# Fitting a minibinder to a BFD-like iron-sulfur domain protein

The surface this binder covers has two textures. One is a set of loops rich in glycine and cysteine, with exposed backbone, a tyrosine and a threonine. The other is helical and carries several positively charged arginines. Both belong to the target, a BFD-like [2Fe-2S]-binding domain-containing protein from Phycisphaerae.

Target sequence: MTEDQTSHEDPTVCFCYRVSRAKLAAFLRKQNPVVASQLSECDGAGTGCGWCRKLLEDMHASHLAGEDPGENVDQQSNEAARRTWRSARRSEPS

The starting binder, 83 residues long: SELEALADEILDMLEEMLHGMTEEWAPAYKKRYGVSPEELRRMLNAIRASPAKRRRAARVMREAEEPSEYDKAMKAAKEVYNQ

A model of the two together, with the target as the first chain:
Amino acid sequence: MTEDQTSHEDPTVCFCYRVSRAKLAAFLRKQNPVVASQLSECDGAGTGCGWCRKLLEDMHASHLAGEDPGENVDQQSNEAARRTWRSARRSEPS
Amino acid sequence: SELEALADEILDMLEEMLHGMTEEWAPAYKKRYGVSPEELRRMLNAIRASPAKRRRAARVMREAEEPSEYDKAMKAAKEVYNQ
């Protein structure tokens, strides 16, 4: 039976396109991209606001190092940081 | 108005994307959206300069169903610029 829709066992990495850690990790494992910007082929990750790009670069580096990509991603901390960043953008006059 | 506020959000998002088009990442934007930094700058400038285009872009974005606000903003810009 379906239960809660809200689960944080698979944290979101790219909030611009709602791309999860598990999906990006699977993409890294299967496609073994040469540079981090190729992660954009995974649902457009990194081609929005650019805020999530630091996380993508870290995941790619972990993959190259043979480590678990995104093992330390904390969704709540990242949501708060991104919210602050977006709010700063909205306070700028046009 | 609400349309003007939404148009301002579109312009803000387009400017962010333009700044994100570094040497490494510009090819990713080109592959996903078919736009270069120069093309995006032209779209941004054209929309910013035209109250009618700003209003139309806001309408397109409000009705858009893409999952990302940035994807919606790009769709709106392309539709308005290509008319």

The target's loops supply Cys16, Tyr17 and the run from Asp43 to Gly50. Its helices supply Ala36, Ser37, Arg53 and Leu56, and further along the chain Trp85, Arg82, Arg86, Arg89 and Arg90.

Every statement about binding here comes from a computed assessment of a predicted structure, and nothing is measured. Each variant mutates the template, the best binder so far, and is compared with it. Mutations carry forward only when a variant becomes the new template.

## 1. What happens with glutamine in place of Gly20, histidine in place of Trp25 and methionine in place of Tyr70?

Gly20 hydrogen-bonds through its backbone to target Arg53. Trp25 lies against target Ser37, Gly46 and Arg53, and Tyr70 against target Gly48 and Cys49. Predicted binding is far weaker, and the model cannot place the binder reliably. Losing two large aromatic side chains may be responsible, but no single mutation can be blamed.

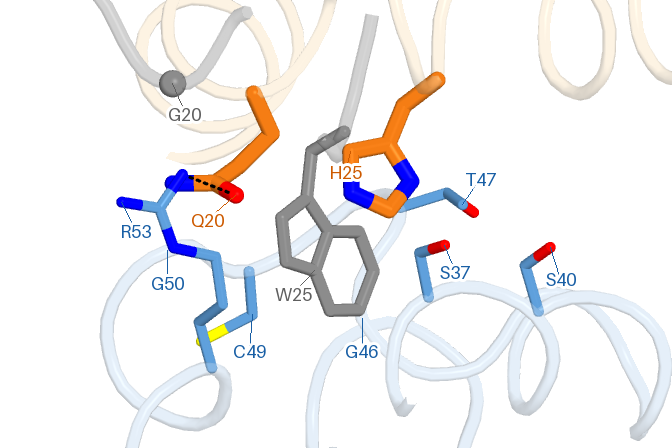
Histidine in place of Trp25 and glutamine in place of Gly20 near target Ser37, Gly46 and Arg53, with old side chains gray, new ones orange and target residues blue. These views use one predicted model apiece and draw its polar contacts as dashes; the text follows the consensus of the predictions, so the two can differ.

## 2. What about leucine in place of Glu24 and asparagine in place of Lys31?

Glu24 hydrogen-bonds to the backbone of target Ser37 and sits near the like charge of target Glu57. Lys31 forms a salt bridge with target Glu41. The modelled interaction stays about the same. Leu24 holds target Ser37 through its own backbone, while Asn31 gives up the salt bridge, which seems dispensable.

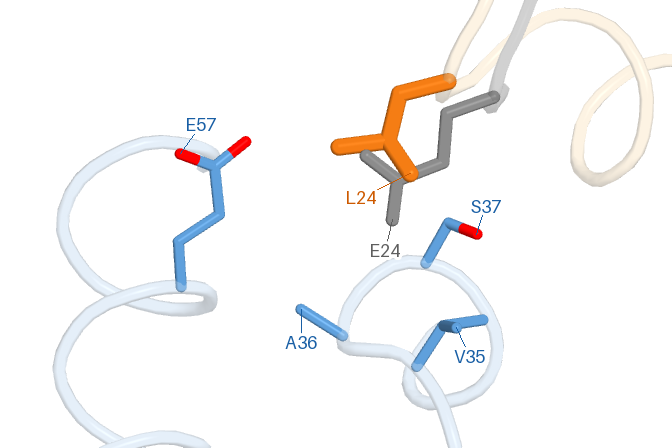
Leucine in place of Glu24, near target Ser37 and Glu57.

## 3. What does glutamate do in place of Tyr70?

The tyrosine rests on target Gly48 and Cys49. This variant comes out roughly level in the prediction. Glu70 touches target Cys16 and Gly48 and forms salt bridges with target Arg82 and Arg86, while binder Asp71 leaves target Tyr17. The new charge pairs may offset the lost ring.

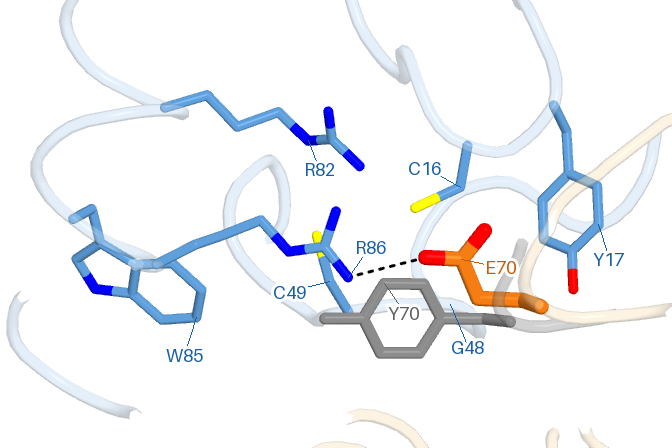
Glutamate in place of Tyr70, near target Cys16, Gly48, Arg82 and Arg86.

## 4. How do leucine in place of Met17 and serine in place of Arg32 fare?

Binder Met17 grazes target Thr47 and Gly48, and Arg32 leans on target Tyr17 and Gly44. Predicted binding hardly changes. Leu17 settles against target Gly48 and Ser32 against target Thr47, so one set of loop contacts apparently substitutes for another.

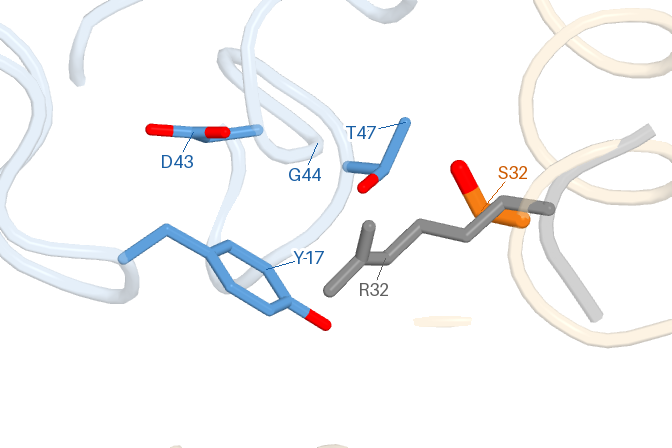
Serine in place of Arg32, near target Tyr17, Gly44 and Thr47.

## 5. What follows from glutamine in place of both Met13 and Trp25, with serine in place of Lys31?

Met13 has no lasting target contact, Trp25 spans target Ser37, Gly46 and Arg53, and Lys31 pairs with target Glu41. The modelled interaction gets weaker. Gln25 keeps only target Arg53, Gln13 brushes target Arg86, and Ser31 has no steady partner. Since variant 2 tolerates losing Lys31, the missing tryptophan ring is the likeliest cause.

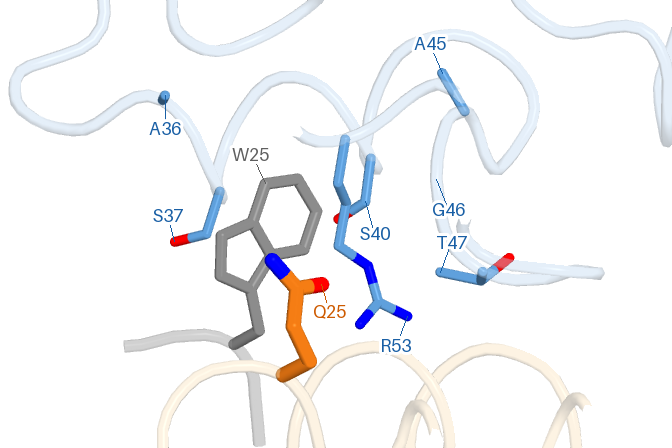
Glutamine in place of Trp25, near target Ser37, Gly46 and Arg53.

## 6. What comes of threonine in place of Asp12?

Asp12 only just reaches target Arg89. By the model, the variant is about as likely to bind as the template. Thr12 rests against target Arg90, a contact perhaps too modest to matter.

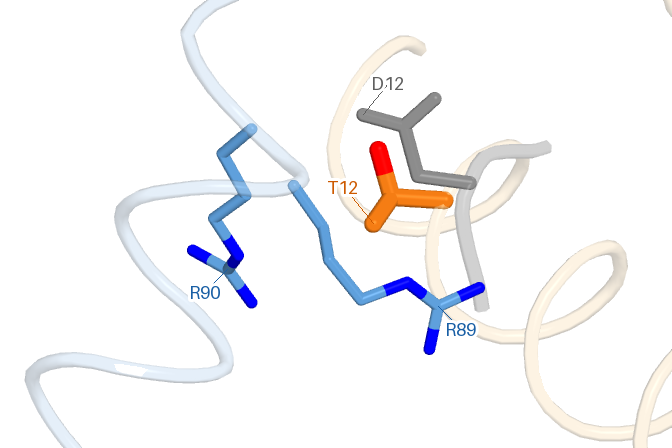
Threonine in place of Asp12, near target Arg89 and Arg90.

## 7. What does lysine do in place of both Glu16 and Tyr70?

Binder Glu16 forms a salt bridge with target Arg89, and Tyr70 covers target Gly48 and Cys49. The variant comes out far behind in the prediction, with no trustworthy bound arrangement. Both lysines bring positive charge toward the target's arginines, so repulsion is a plausible reason, and one that fits the tolerance for glutamate at position 70.

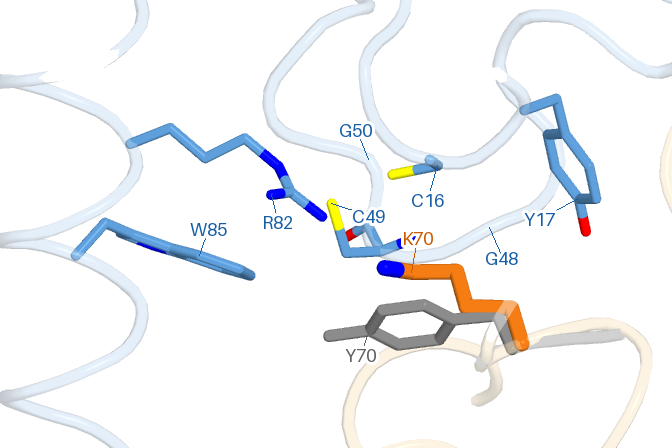
Lysine in place of Tyr70, with the variant laid onto the template's pose, near target Gly48, Cys49 and Arg82.

## 8. What about arginine in place of Met17 and glutamine in place of Arg32?

Met17 lightly touches target Thr47 and Gly48, while Arg32 lies along target Tyr17 and Gly44. Predicted binding is weaker. Arg17 hydrogen-bonds to target Tyr17 and the target's Thr47 backbone, but Gln32 makes only glancing contacts. Variant 4 does without Arg32, so crowding a charge into position 17 may be the cost, though neither mutation is tested alone.

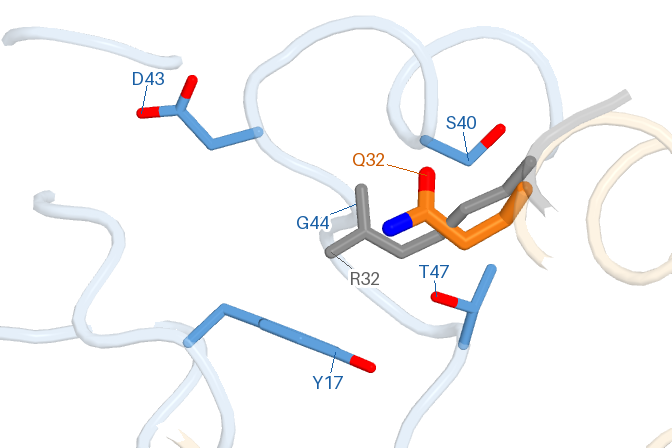
Glutamine in place of Arg32, near target Tyr17, Gly44 and Thr47.

## 9. What happens with glycine in place of Glu9?

Glu9, in the first helix, forms a salt bridge with target Arg90. The prediction is essentially unchanged. Glycine makes no steady contact, which suggests that this bridge contributes little, as is common for charge pairs exposed to water.

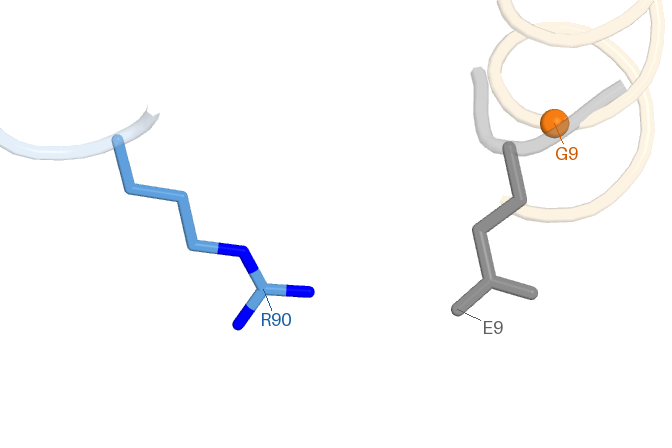
Glycine in place of Glu9, near target Arg90.

## 10. How does alanine fare in place of Gly20?

This loop glycine offers a backbone hydrogen bond to target Arg53. Predicted binding holds about steady. Alanine keeps the bond, and there appears to be room for its methyl group. Elsewhere, binder Asp12 gains a salt bridge with target Arg90, and binder Asp71 slips off target Tyr17.

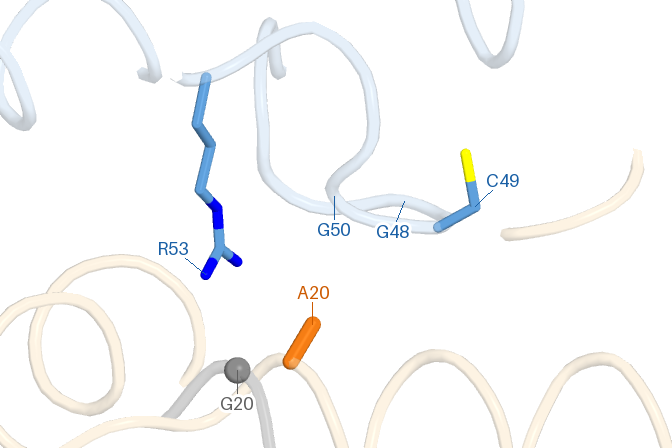
Alanine in place of Gly20, near target Gly50 and Arg53.

## 11. What comes of tryptophan in place of Gly20, glutamate in place of Trp25 and isoleucine in place of Arg32?

Gly20 and Trp25 both engage target Arg53, and Arg32 meets target Tyr17 and Gly44. The variant is far less likely to bind, by the model, which finds no dependable placement for it. Losing Trp25 again is a likely contributor, although the added bulk at position 20 or the isoleucine could also hurt.

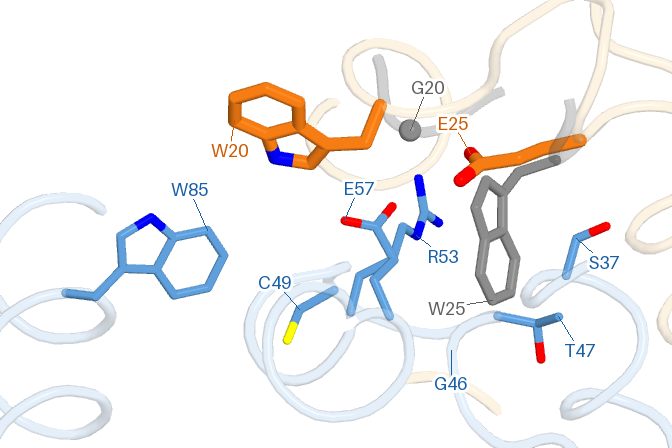
Glutamate in place of Trp25 and tryptophan in place of Gly20, with the variant laid onto the template's pose, near target Ser37, Arg53 and Trp85.

## 12. What does histidine do in place of Tyr33?

Tyr33, in the second helix, hydrogen-bonds to target Tyr17. Predicted binding is stronger, and this variant becomes the template. His33 keeps that bond and adds one to the backbone of target Thr47. Binder Glu24 and Tyr29 also gain hydrogen bonds, to target Ser37 and Gly46 respectively. The smaller ring may let the helix sit more snugly against the target's loop.

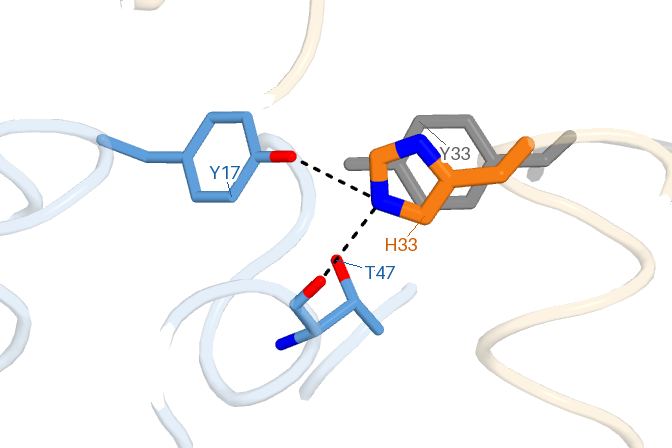
Histidine in place of Tyr33, near target Tyr17 and Thr47.

## 13. What follows from glutamine in place of Met17, histidine in place of Trp25 and alanine in place of Asp71?

Met17 now touches target Gly48, Trp25 covers target Ala36, Ser37, Gly46 and Arg53, and Asp71 hydrogen-bonds to target Tyr17. The modelled interaction gets much weaker, leaving the binder's position uncertain. Histidine is probably too small to stand in for tryptophan, but the other mutations may share the blame.

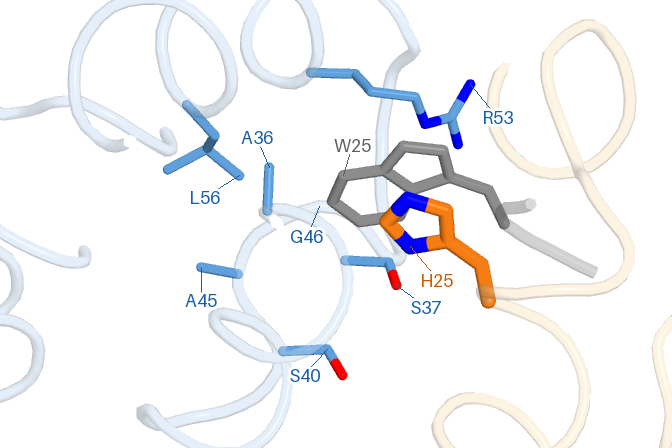
Histidine in place of Trp25, near target Ala36, Ser37, Gly46 and Arg53.

## 14. What about alanine in place of Asp71 alone?

Asp71, in the fifth helix, both presses against target Tyr17 and hydrogen-bonds to it. The variant comes out behind in the prediction. Alanine scarcely reaches the tyrosine. Binder Glu9 also loses its bridge to target Arg90, while Trp25 gains a hydrogen bond to target Glu57. The lost hold on the tyrosine may explain this setback, which is smaller than that of variant 13.

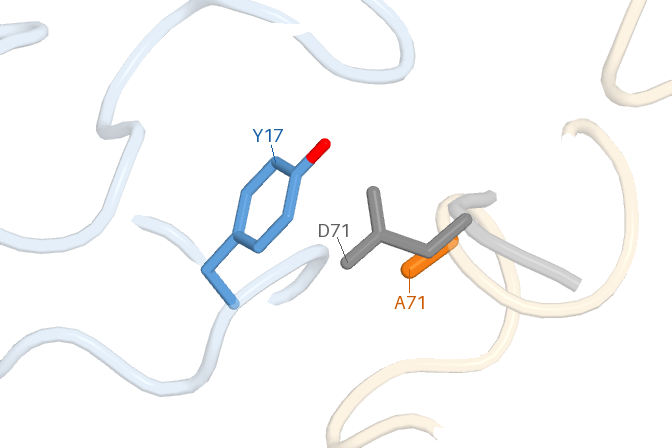
Alanine in place of Asp71, near target Tyr17.

## 15. How does glycine fare in place of Ala28?

Ala28 skims target Ser37, Ser40 and Thr47. Predicted binding is much the same. Gly28 still skims the latter two, but binder Lys31 loses its salt bridge and Asp71 lets go of target Tyr17. That contact, then, may not be the whole explanation for variant 14.

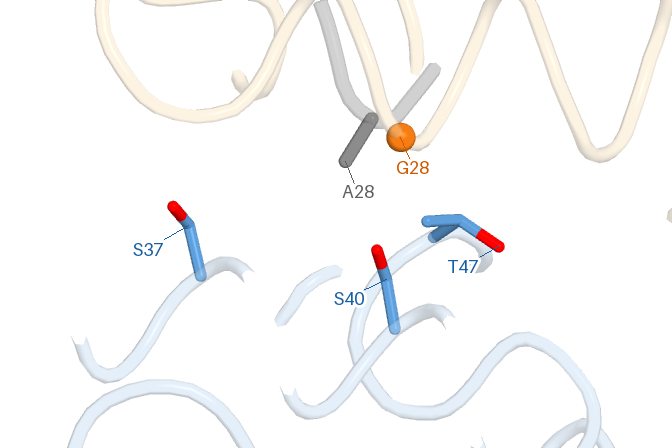
Glycine in place of Ala28, near target Ser37, Ser40 and Thr47.

## 16. What happens with glutamate in place of Asp8, phenylalanine in place of Tyr29 and arginine in place of Lys31?

Asp8 has no steady target partner, and Lys31 pairs with target Glu41. Tyr29 rests on target Thr47 and hydrogen-bonds to target Arg53 and the backbone of target Gly46 and Gly48. The variant comes out ahead in the prediction and becomes the template.

Phe29 keeps the contact with target Thr47 without the hydrogen bonds, and neither Glu8 nor Arg31 holds the target. Binder Glu16 now meets target Trp85 and Arg86, and Met17 takes over from Gly20 in bonding to target Arg53. Removing the hydroxyl may let the interface resettle, but the credit belongs to the three mutations together.

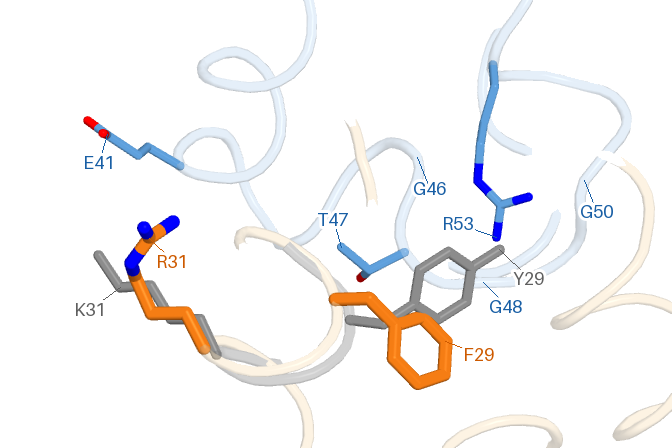
Phenylalanine in place of Tyr29 and arginine in place of Lys31, near target Glu41, Thr47 and Arg53.

## 17. What comes of glutamate in place of Trp25 and tyrosine in place of Arg48?

Trp25 nestles among target Ala36, Ser37, Gly46, Arg53 and Leu56 and hydrogen-bonds to target Glu57. Binder Arg48 grazes target Ser94. Predicted binding is far weaker. The binder shifts, with Glu25 touching target Ser40 and Thr47 and forming a salt bridge with target Arg53, while Tyr48 has no lasting contact. A charge pair apparently cannot replace the broad ring.

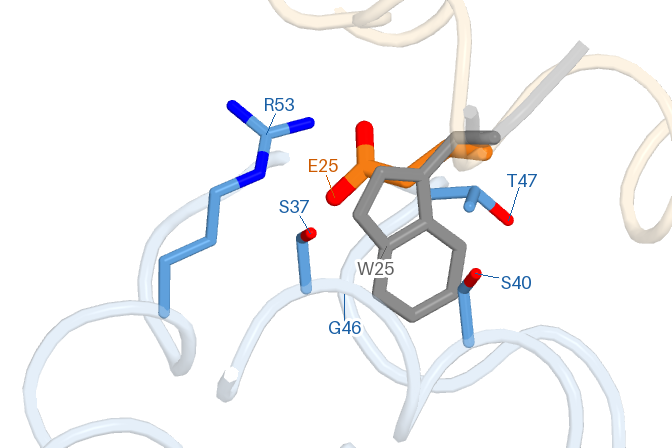
Glutamate in place of Trp25, with the old binder laid onto the new pose, near target Ser40, Thr47 and Arg53.

## 18. What about threonine in place of Glu15, glycine in place of Ala28 and lysine in place of Arg48?

Glu15 and Arg48 brush target Ser94, and Ala28 skims target Ser37, Ser40 and Thr47. By the model, this variant is less likely to bind. Thr15 and Lys48 make no steady contact, Gly28 stays marginal, and binder His19 leaves target Trp85. Other contacts form, however, so the interface offers no clear explanation.

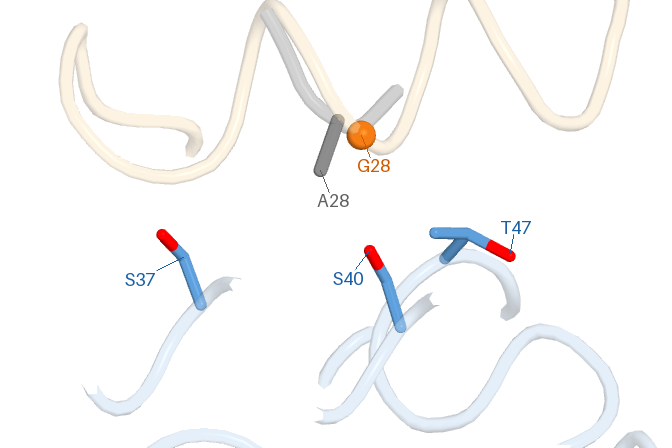
Glycine in place of Ala28, beside target Ser37, Ser40 and Thr47.

## 19. What does isoleucine do in place of both Asp12 and His19?

Asp12 has no steady partner in this template. His19 lies against target Trp85 and Arg89, with a backbone hydrogen bond to target Arg53. The modelled interaction gets stronger, and both mutations are kept. Ile19 preserves the histidine's contacts, and Ile12 lies along target Arg89 and Arg90. Nonpolar side chains probably suit the tryptophan ring and the arginines' hydrocarbon stems, though neither isoleucine is tested alone.

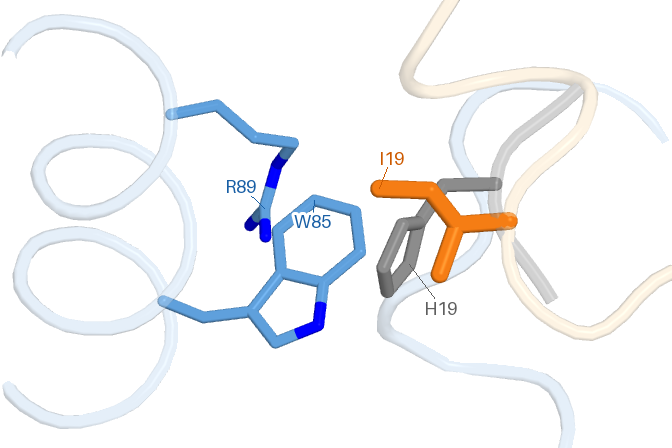
Isoleucine in place of His19, near target Trp85 and Arg89.

## What this target wants from a binder

Variant 19 is the best design overall, with far stronger predicted binding than the start. It carries Glu8, Ile12, Ile19, Phe29, Arg31 and His33.

Its sequence: SELEALAEEILIMLEEMLIGMTEEWAPAFKRRHGVSPEELRRMLNAIRASPAKRRRAARVMREAEEPSEYDKAMKAAKEVYNQ

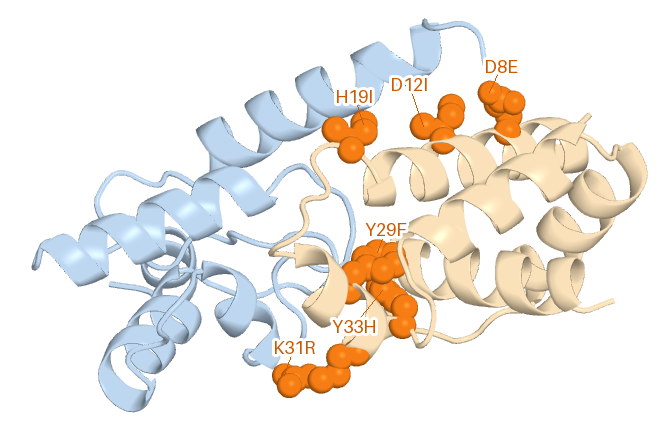
The whole final complex, with the target pale blue, the binder pale orange and side chains that differ from the start as orange spheres.

Above all, the predictions favor tryptophan at binder position 25, spanning target Ala36, Ser37, Gly46, Arg53 and Leu56. Every variant that replaces it falls behind, although each also carries other mutations.

Along the target's loops, they favor phenylalanine at 29 and histidine at 33, both meeting target Thr47, and aspartate at 71 beside target Tyr17. Facing the arginine-rich helix, they favor a mix of negative charge and nonpolar bulk. In the best design, Glu16 forms salt bridges with target Arg86 and Arg90, while isoleucines at 12 and 19 cover target Trp85, Arg89 and Arg90. Position 70 accepts tyrosine or glutamate, and the salt bridges from positions 9 and 31 appear optional.

The predictions argue against smaller polar residues at 25 and alanine at 71. More tentatively, because the evidence comes from combined mutations, they favor keeping position 20 small and keeping positive charge away from positions 16, 17 and 70.